Client: Which surface of the target does this minibinder cover?

Consultant: It lies along a strand and neighbouring helical surface of the host attachment protein from Rhodobacterales, possibly a single domain of it. All structures and outcomes here are predictions, not measurements.

Client: The target sequence is: MKQLVTWIVLANSREVSLAENRGPGKGVHLVEGQTWQAEPVELPRDEAGVGHSIAGPGKSAVEQKDPQHKAEMGLAKEVCDALAKAFTAKKFDRLILVAGPKMLGLLRSKIDDSLVPAIAGEIAKDLSAQPMDALERQIGEVIAV

The starting binder is: PRVFIDIDKGGRAYLVIDEDGVQLIFPLPNIGDLSDEEYKRLAREVLKRKPKYRDVRDISVIRQ

Predicted complex (target, then binder):
């Protein structure tokens, strides 16, 4: 009997990792080596350098005051690009997104349309720091684990 | 748990199960302008496959 492979995206604002379920009764296991990191937030520069005057007086206050959000958007895009590539390569059949509401919204905004039918469900909570048994219980509400 | 159907401005429908501040979100089929009762029927098909939630009766519809 062929079992569906489900990838579980575990995201917070700085890091994304993958877990996997390979069918009912197989549990949930981290996929080692599949992690993404947000870019470090750039600090104000006081050193001599090229190009640091790009943010002129007309730059919007939002862009200047929320570099963390920019890093989060980049993280979400990088992950979603990798998921689309892996889905095309048939690495998984179903997807579960696990993230707090803000990061979940970013992931939704960057996810390829071809992946949308593969989404089995979402959990709008940052569970990235949870032990595996707690994660399995939550994932068990979405799929048979 | 609070169970509701959330229909966003783009017309995509989601079944949301909110329990103790954790939301489980399941996409629902979106085949045009469905009535509230039609969406509730789709939601109940999802819920009946979830042992913890299959007996939930009260489902509200929230249209963005």

Consultant: The binder has 64 residues, so any higher number belongs to the target. Each step alters the best design so far, the template, and is compared with it.

Client: Binder R12 grazes target V116, and Q23 pairs backbones with A124. Should I expect R12K/Q23N to boost binding?

Consultant: No, expect a decline. N23 keeps the backbone hydrogen bond, while K12 finds no lasting contact. Either change could be responsible.

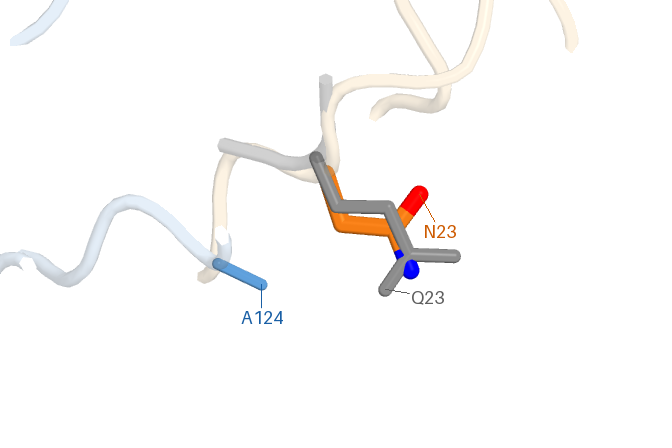
Q23N beside target A124, with the old side chain gray, the new one orange and target residues blue. In every panel, a dashed line is a polar contact in that particular model; the text goes by what most predictions agree on, which may be fewer bonds.

Client: K50 hydrogen-bonds to the backbone of E141 and V142, while D58 has no steady partner. How would K50L/D58V compare?

Consultant: Predicted affinity is comparable, so the template stays. L50 rests against V142, perhaps offsetting the lost bonds, and L24 leaves E141.

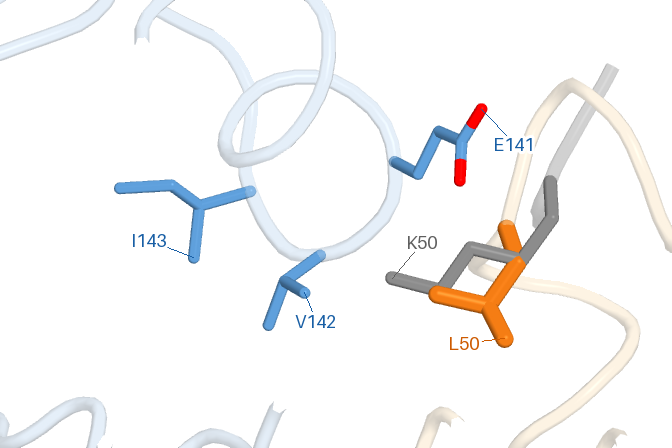
K50L with target E141, V142 and I143.

Client: R12 and Y53 only brush V116 and E141, respectively. What is the net effect of R12E/Y53H?

Consultant: A large predicted loss, with no reliable bound pose. Charge reversal at position 12 may contribute, but such light contacts explain little.

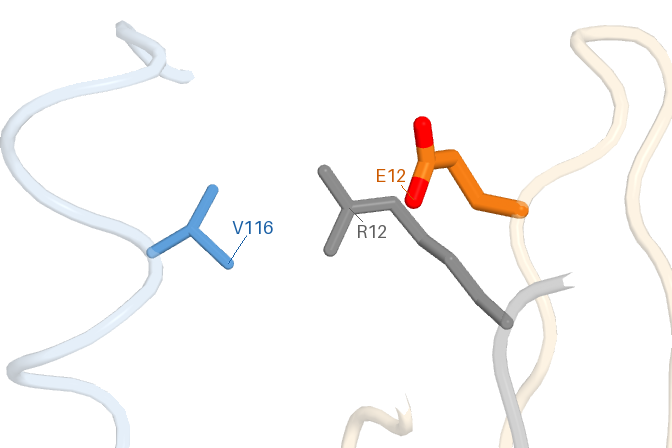
R12E laid onto the earlier pose, near target V116.

Client: D8 has no steady partner, and L24, on the binder's third strand, lies against I123 and E141. Does D8E/L24M leave binding unchanged?

Consultant: No, predicted binding goes up, and both changes enter the template. E8 forms a salt bridge with R108, plausibly through glutamate's longer reach. M24 retains only E141, and I25 stops packing against E122. Neither change is tested alone.

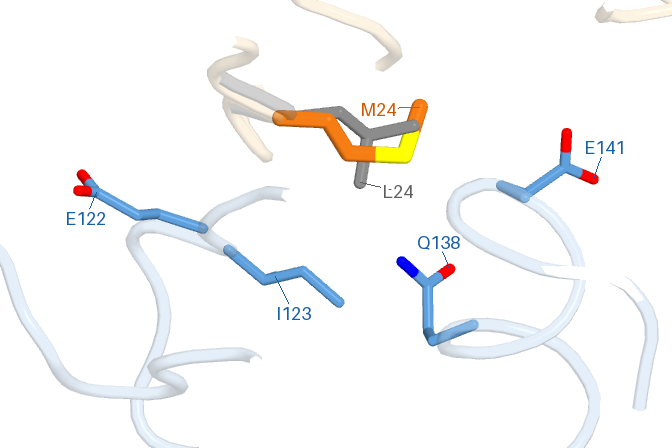
L24M with target E122, I123, Q138 and E141.

Client: Q23 pairs with A124, and F26 leans on V142. Is Q23W/F26R stronger or weaker?

Consultant: Much weaker in the prediction, with no convincing placement. Added bulk and a new charge may disturb the pairing strand.

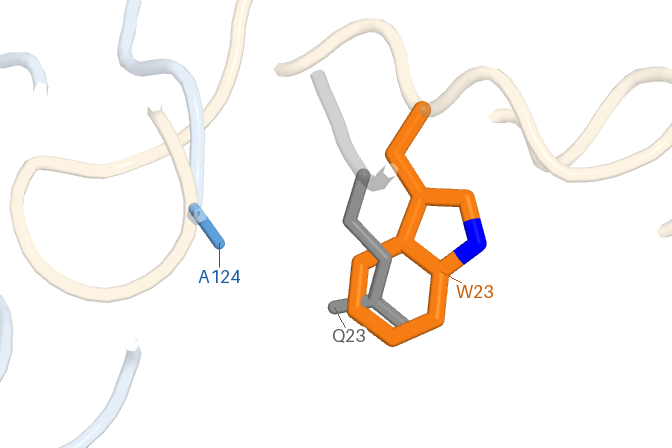
Q23W laid onto the earlier pose, beside target A124.

Client: V22 sits against K125, and K50 bonds to the backbone of E141 and V142. Could V22Q/K50I cost some grip?

Consultant: Yes, the modelled grip loosens sharply, leaving no trustworthy pose. Since leucine appears tolerable at 50, suspicion falls on polar Q22, though isoleucine's different branching could matter.

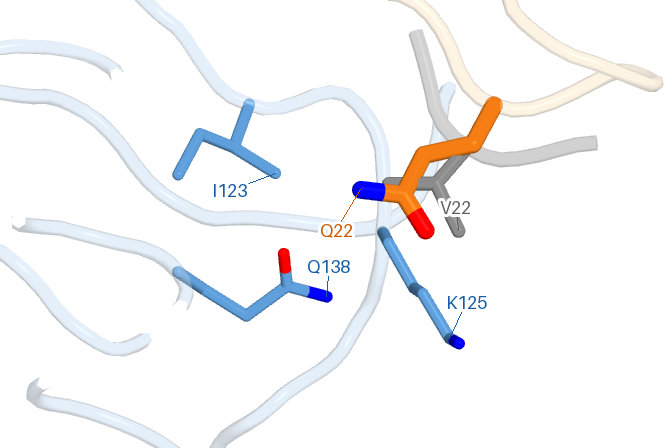
V22Q with target I123, K125 and Q138.

Client: E8 bridges to R108, and Y53 skims E141. Should I expect a boost from E8Y/Y53H?

Consultant: No, expect a decline. Y8 has no stable contact, H53 still skims E141, and I25 regains its packing against E122. Losing the salt bridge is a likely cost.

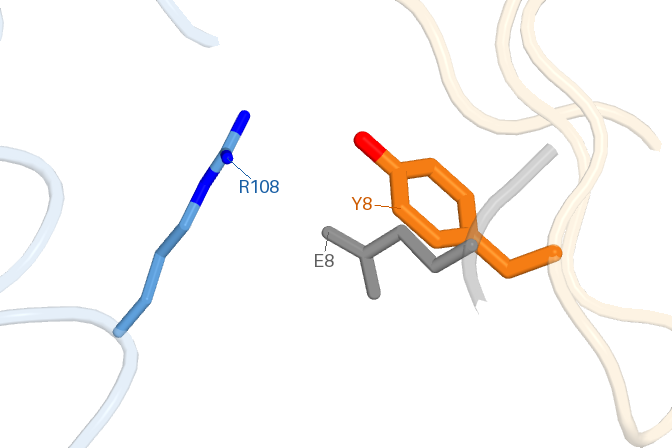
E8Y near target R108.

Client: I25 pairs backbones with E122, and K52 forms a salt bridge with E141. How would I25K/K52H compare?

Consultant: Far lower predicted affinity. The pairing survives, H52 hydrogen-bonds to E141, and Y14 gains a bond to R108. But K25 brings positive charge close to R108, so repulsion probably compounds the lost bridge.

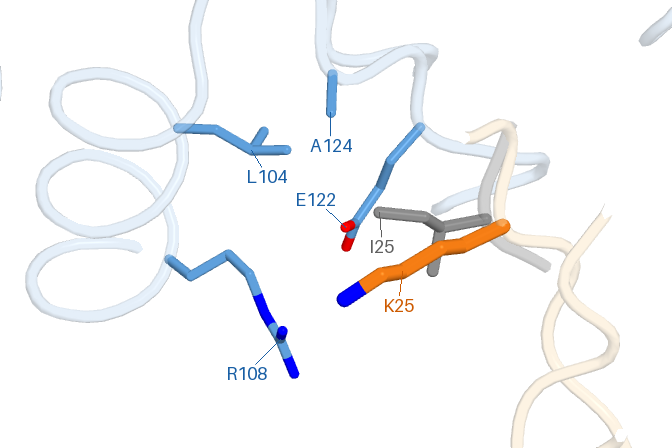
I25K with target L104, R108, E122 and A124.

Client: E8 holds R108, while Q23 and I25 pair with A124 and E122. What is the net effect of E8Y/Q23F/I25N?

Consultant: A computed loss. Both backbone bonds persist, and N25 adds packing and a hydrogen bond to E122, but Y8 hardly reaches R108. The missing bridge may outweigh those additions.

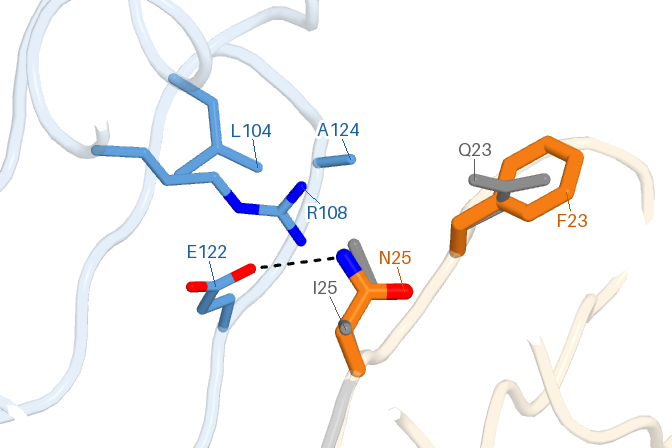
I25N and Q23F with target L104, R108, E122 and A124.

Client: V22 rests on K125, and M24 on E141. Does V22M/M24G leave binding unchanged?

Consultant: No, predicted binding falls steeply, and no dependable pose emerges. Glycine removes a packing side chain and may loosen the strand, although M22 could also contribute.

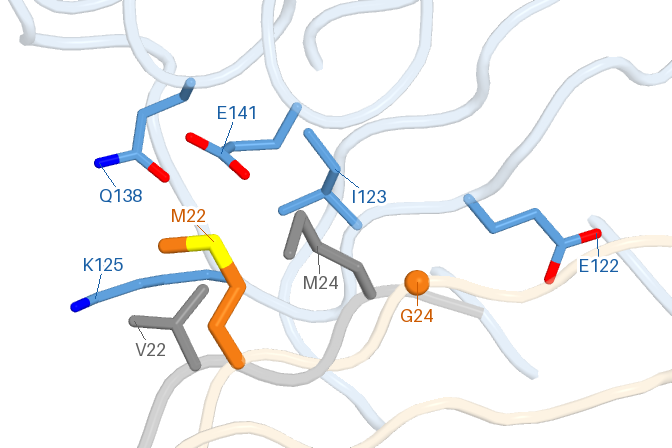
V22M and M24G with target E122, I123, K125, Q138 and E141.

Client: I25 pairs with E122, and terminal Q64 has no lasting contact. Is I25S/Q64N stronger or weaker?

Consultant: Stronger, by prediction, and both changes carry forward. S25 keeps the pairing and hydrogen-bonds to R108, while R12 gains a bond to R108's backbone. A small hydroxyl side chain seems to suit this charged neighbourhood.

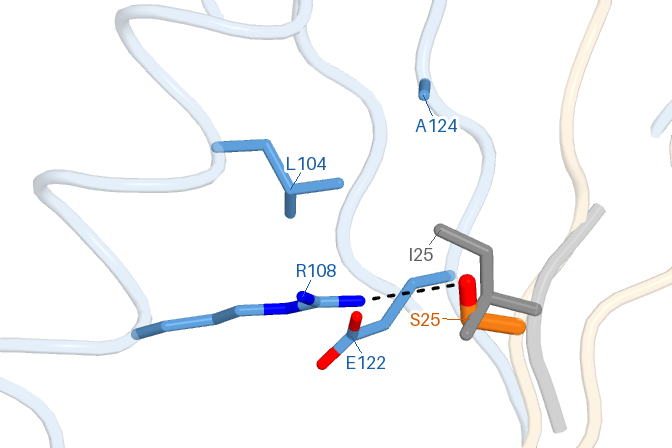
I25S with target L104, R108, E122 and A124.

Client: S25 now engages R108 and E122, while loop residues D33 and R57 lack steady partners. Could S25I/D33N/R57E cost some grip?

Consultant: Yes, the predicted grip loosens. I25 pairs and packs with E122, but the bonds from positions 12 and 25 to R108 disappear. F26 also leaves G121, and P27 leaves I119. This supports a role for serine, without clearing the loop changes.

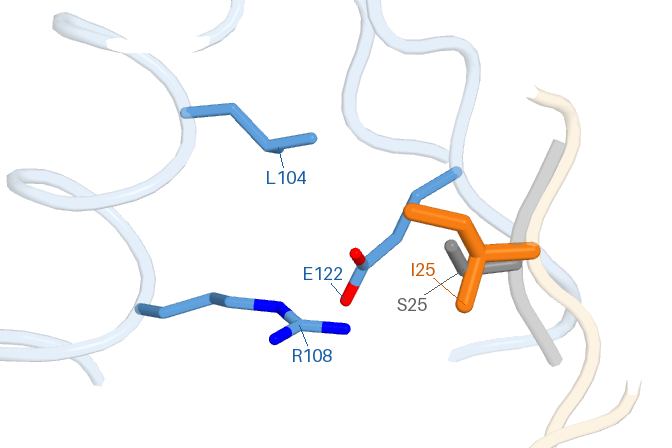
S25I with target L104, R108 and E122.

Client: K50 bonds to V142's backbone, while I7 and S60 make no regular target contact. Should I expect I7V/K50H/S60T to boost binding?

Consultant: Yes, a boost is predicted, and this becomes the template. H50 just brushes E141 and V142, S25 adds a hydrogen bond to E122, and F26 leaves V142. The binder may settle differently, but the contacts don't clearly explain the gain.

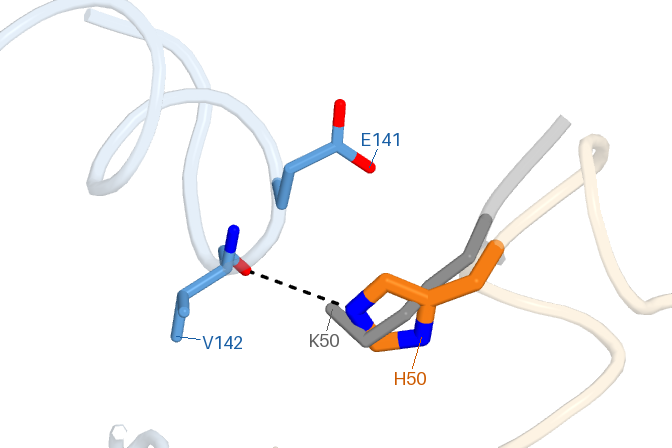
K50H with target E141 and V142.

Client: R12 now bonds to the backbone of R108 and I111, bridges to D113 and lies against V116. F26 covers G121. How would R12Y/F26Y compare?

Consultant: Much lower predicted affinity, with no credible pose. Tyrosine lacks arginine's charge and array of hydrogen-bond donors, a plausible cause, though Y26 may share the blame.

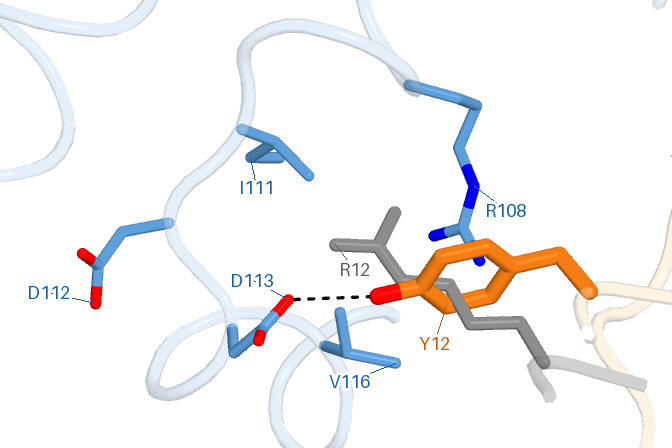
R12Y with target R108, I111, D112, D113 and V116.

Client: E8 bridges to R108, P27 nestles against V116 and I119, and K52 now grazes E141. What is the net effect of E8D/P27R/K52R?

Consultant: A large modelled loss. D8 loses the bridge, R27 only skims V116, and R12 lets go of I111, D113 and V116. R52 packs and bridges with E141, and M24 gains V142, apparently too little compensation for a shortened acid and a charge on a nonpolar patch.

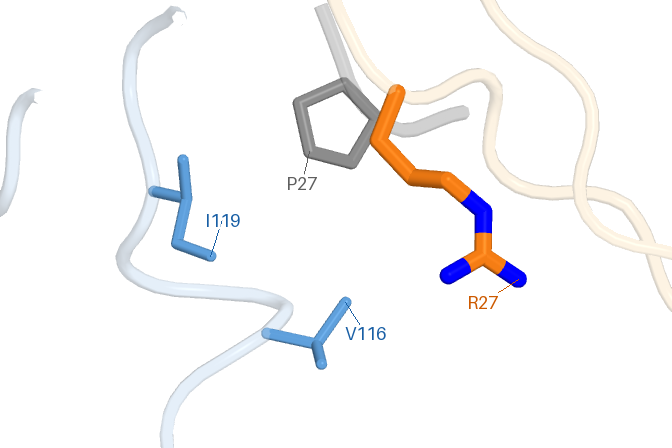
P27R with target V116 and I119.

Client: Y14 lies against R108, and K52 lightly touches E141. Does Y14F/K52I leave binding unchanged?

Consultant: No, expected binding drops sharply. F14 and I52 pack against those same partners, but binder E19 now sits near the like-charged E141. R12 loses I111 and V116, and P27 loses V116. Removing lysine may unmask repulsion between the acids, and the missing hydroxyl could matter too.

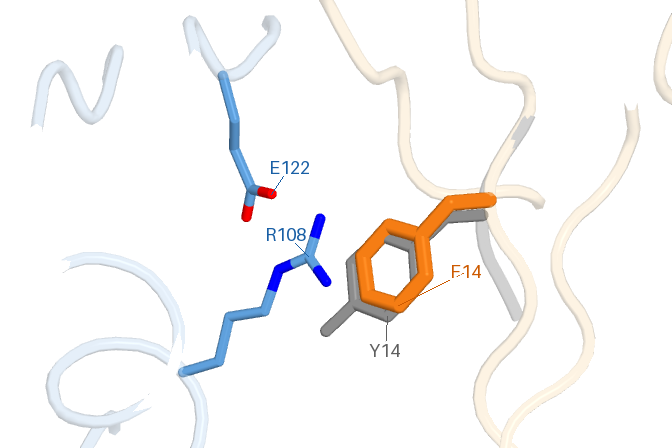
Y14F with target R108 and E122.

Client: R12 holds R108, I111, D113 and V116, while S25 bonds to R108 and E122. Is R12Q/S25R stronger or weaker?

Consultant: Far weaker, as modelled. Q12 merely brushes V116. R25 keeps the backbone pairing and bridges to E122, but approaches positive R108. F26 shifts from G121 to V142, and P27 leaves V116. Repulsion and the lost R12 network probably both count.

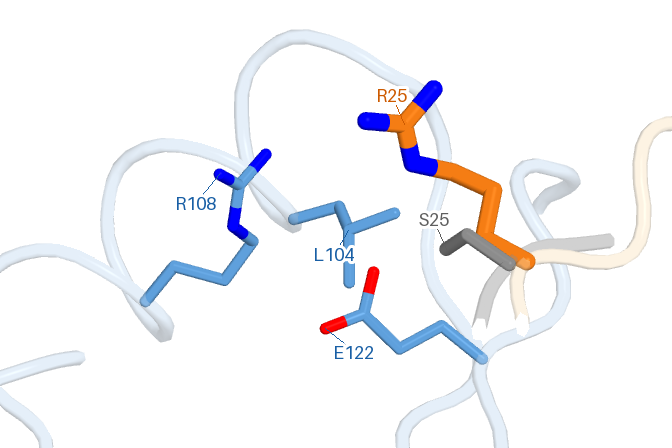
S25R with target L104, R108 and E122.

Client: With that same R12 network, and M24 against E141, could R12L/M24N cost some grip?

Consultant: Yes, the computed grip loosens greatly, and the pose becomes uncertain. Leucine cannot make arginine's polar contacts, and asparagine probably packs less well than methionine.

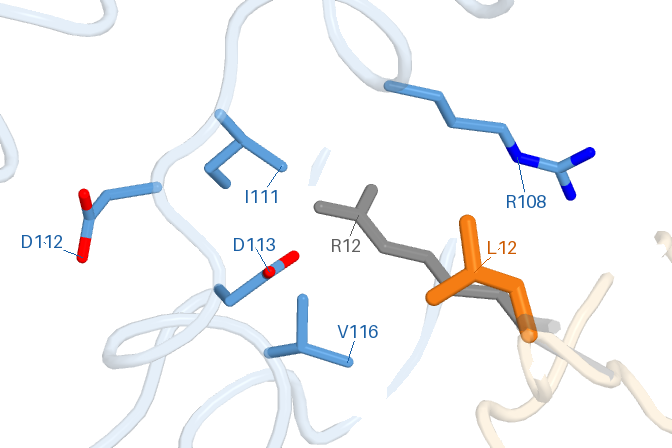
R12L laid onto the earlier pose, with target R108, I111, D112, D113 and V116.

Client: Which design comes out best overall?

Consultant: The one carrying I7V/D8E/L24M/I25S/K50H/S60T/Q64N. It is predicted to bind far better than the start, with a confidently modelled interface. Its sequence is: PRVFIDVEKGGRAYLVIDEDGVQMSFPLPNIGDLSDEEYKRLAREVLKRHPKYRDVRDITVIRN

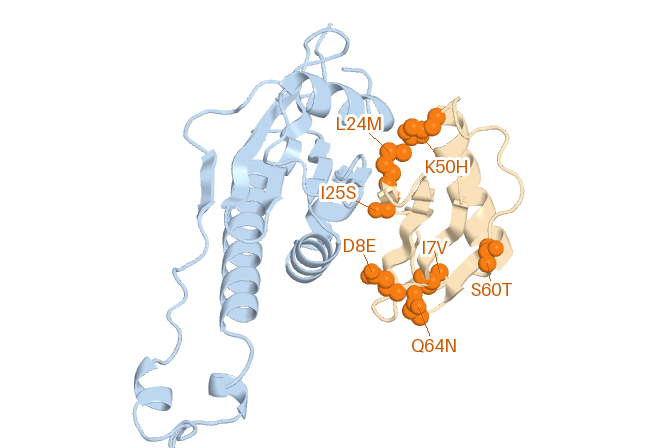
The final complex, with the target pale blue, the binder pale orange and side chains differing from the start as orange spheres.

Client: What does this target want from a binder?

Consultant: The predictions favor a strand whose positions 23 and 25 pair backbones with target A124 and E122. Around target R108, they favor glutamate at 8 for a salt bridge, tyrosine at 14 for packing, and small, polar serine at 25. Arginine at 12 ties together the target's backbone, D113 and V116. Nonpolar side chains complete the interface: V22 on K125, M24 on E141, F26 on G121, and P27 on V116 and I119.

Because the changes come in groups, individual preferences remain inferences. Still, the predictions argue against replacing R12, shortening or removing the acid at 8, putting positive charge at 25 through 27, placing glycine or polar side chains at the strand's packing positions, and removing the positive charge at 52 near target E141.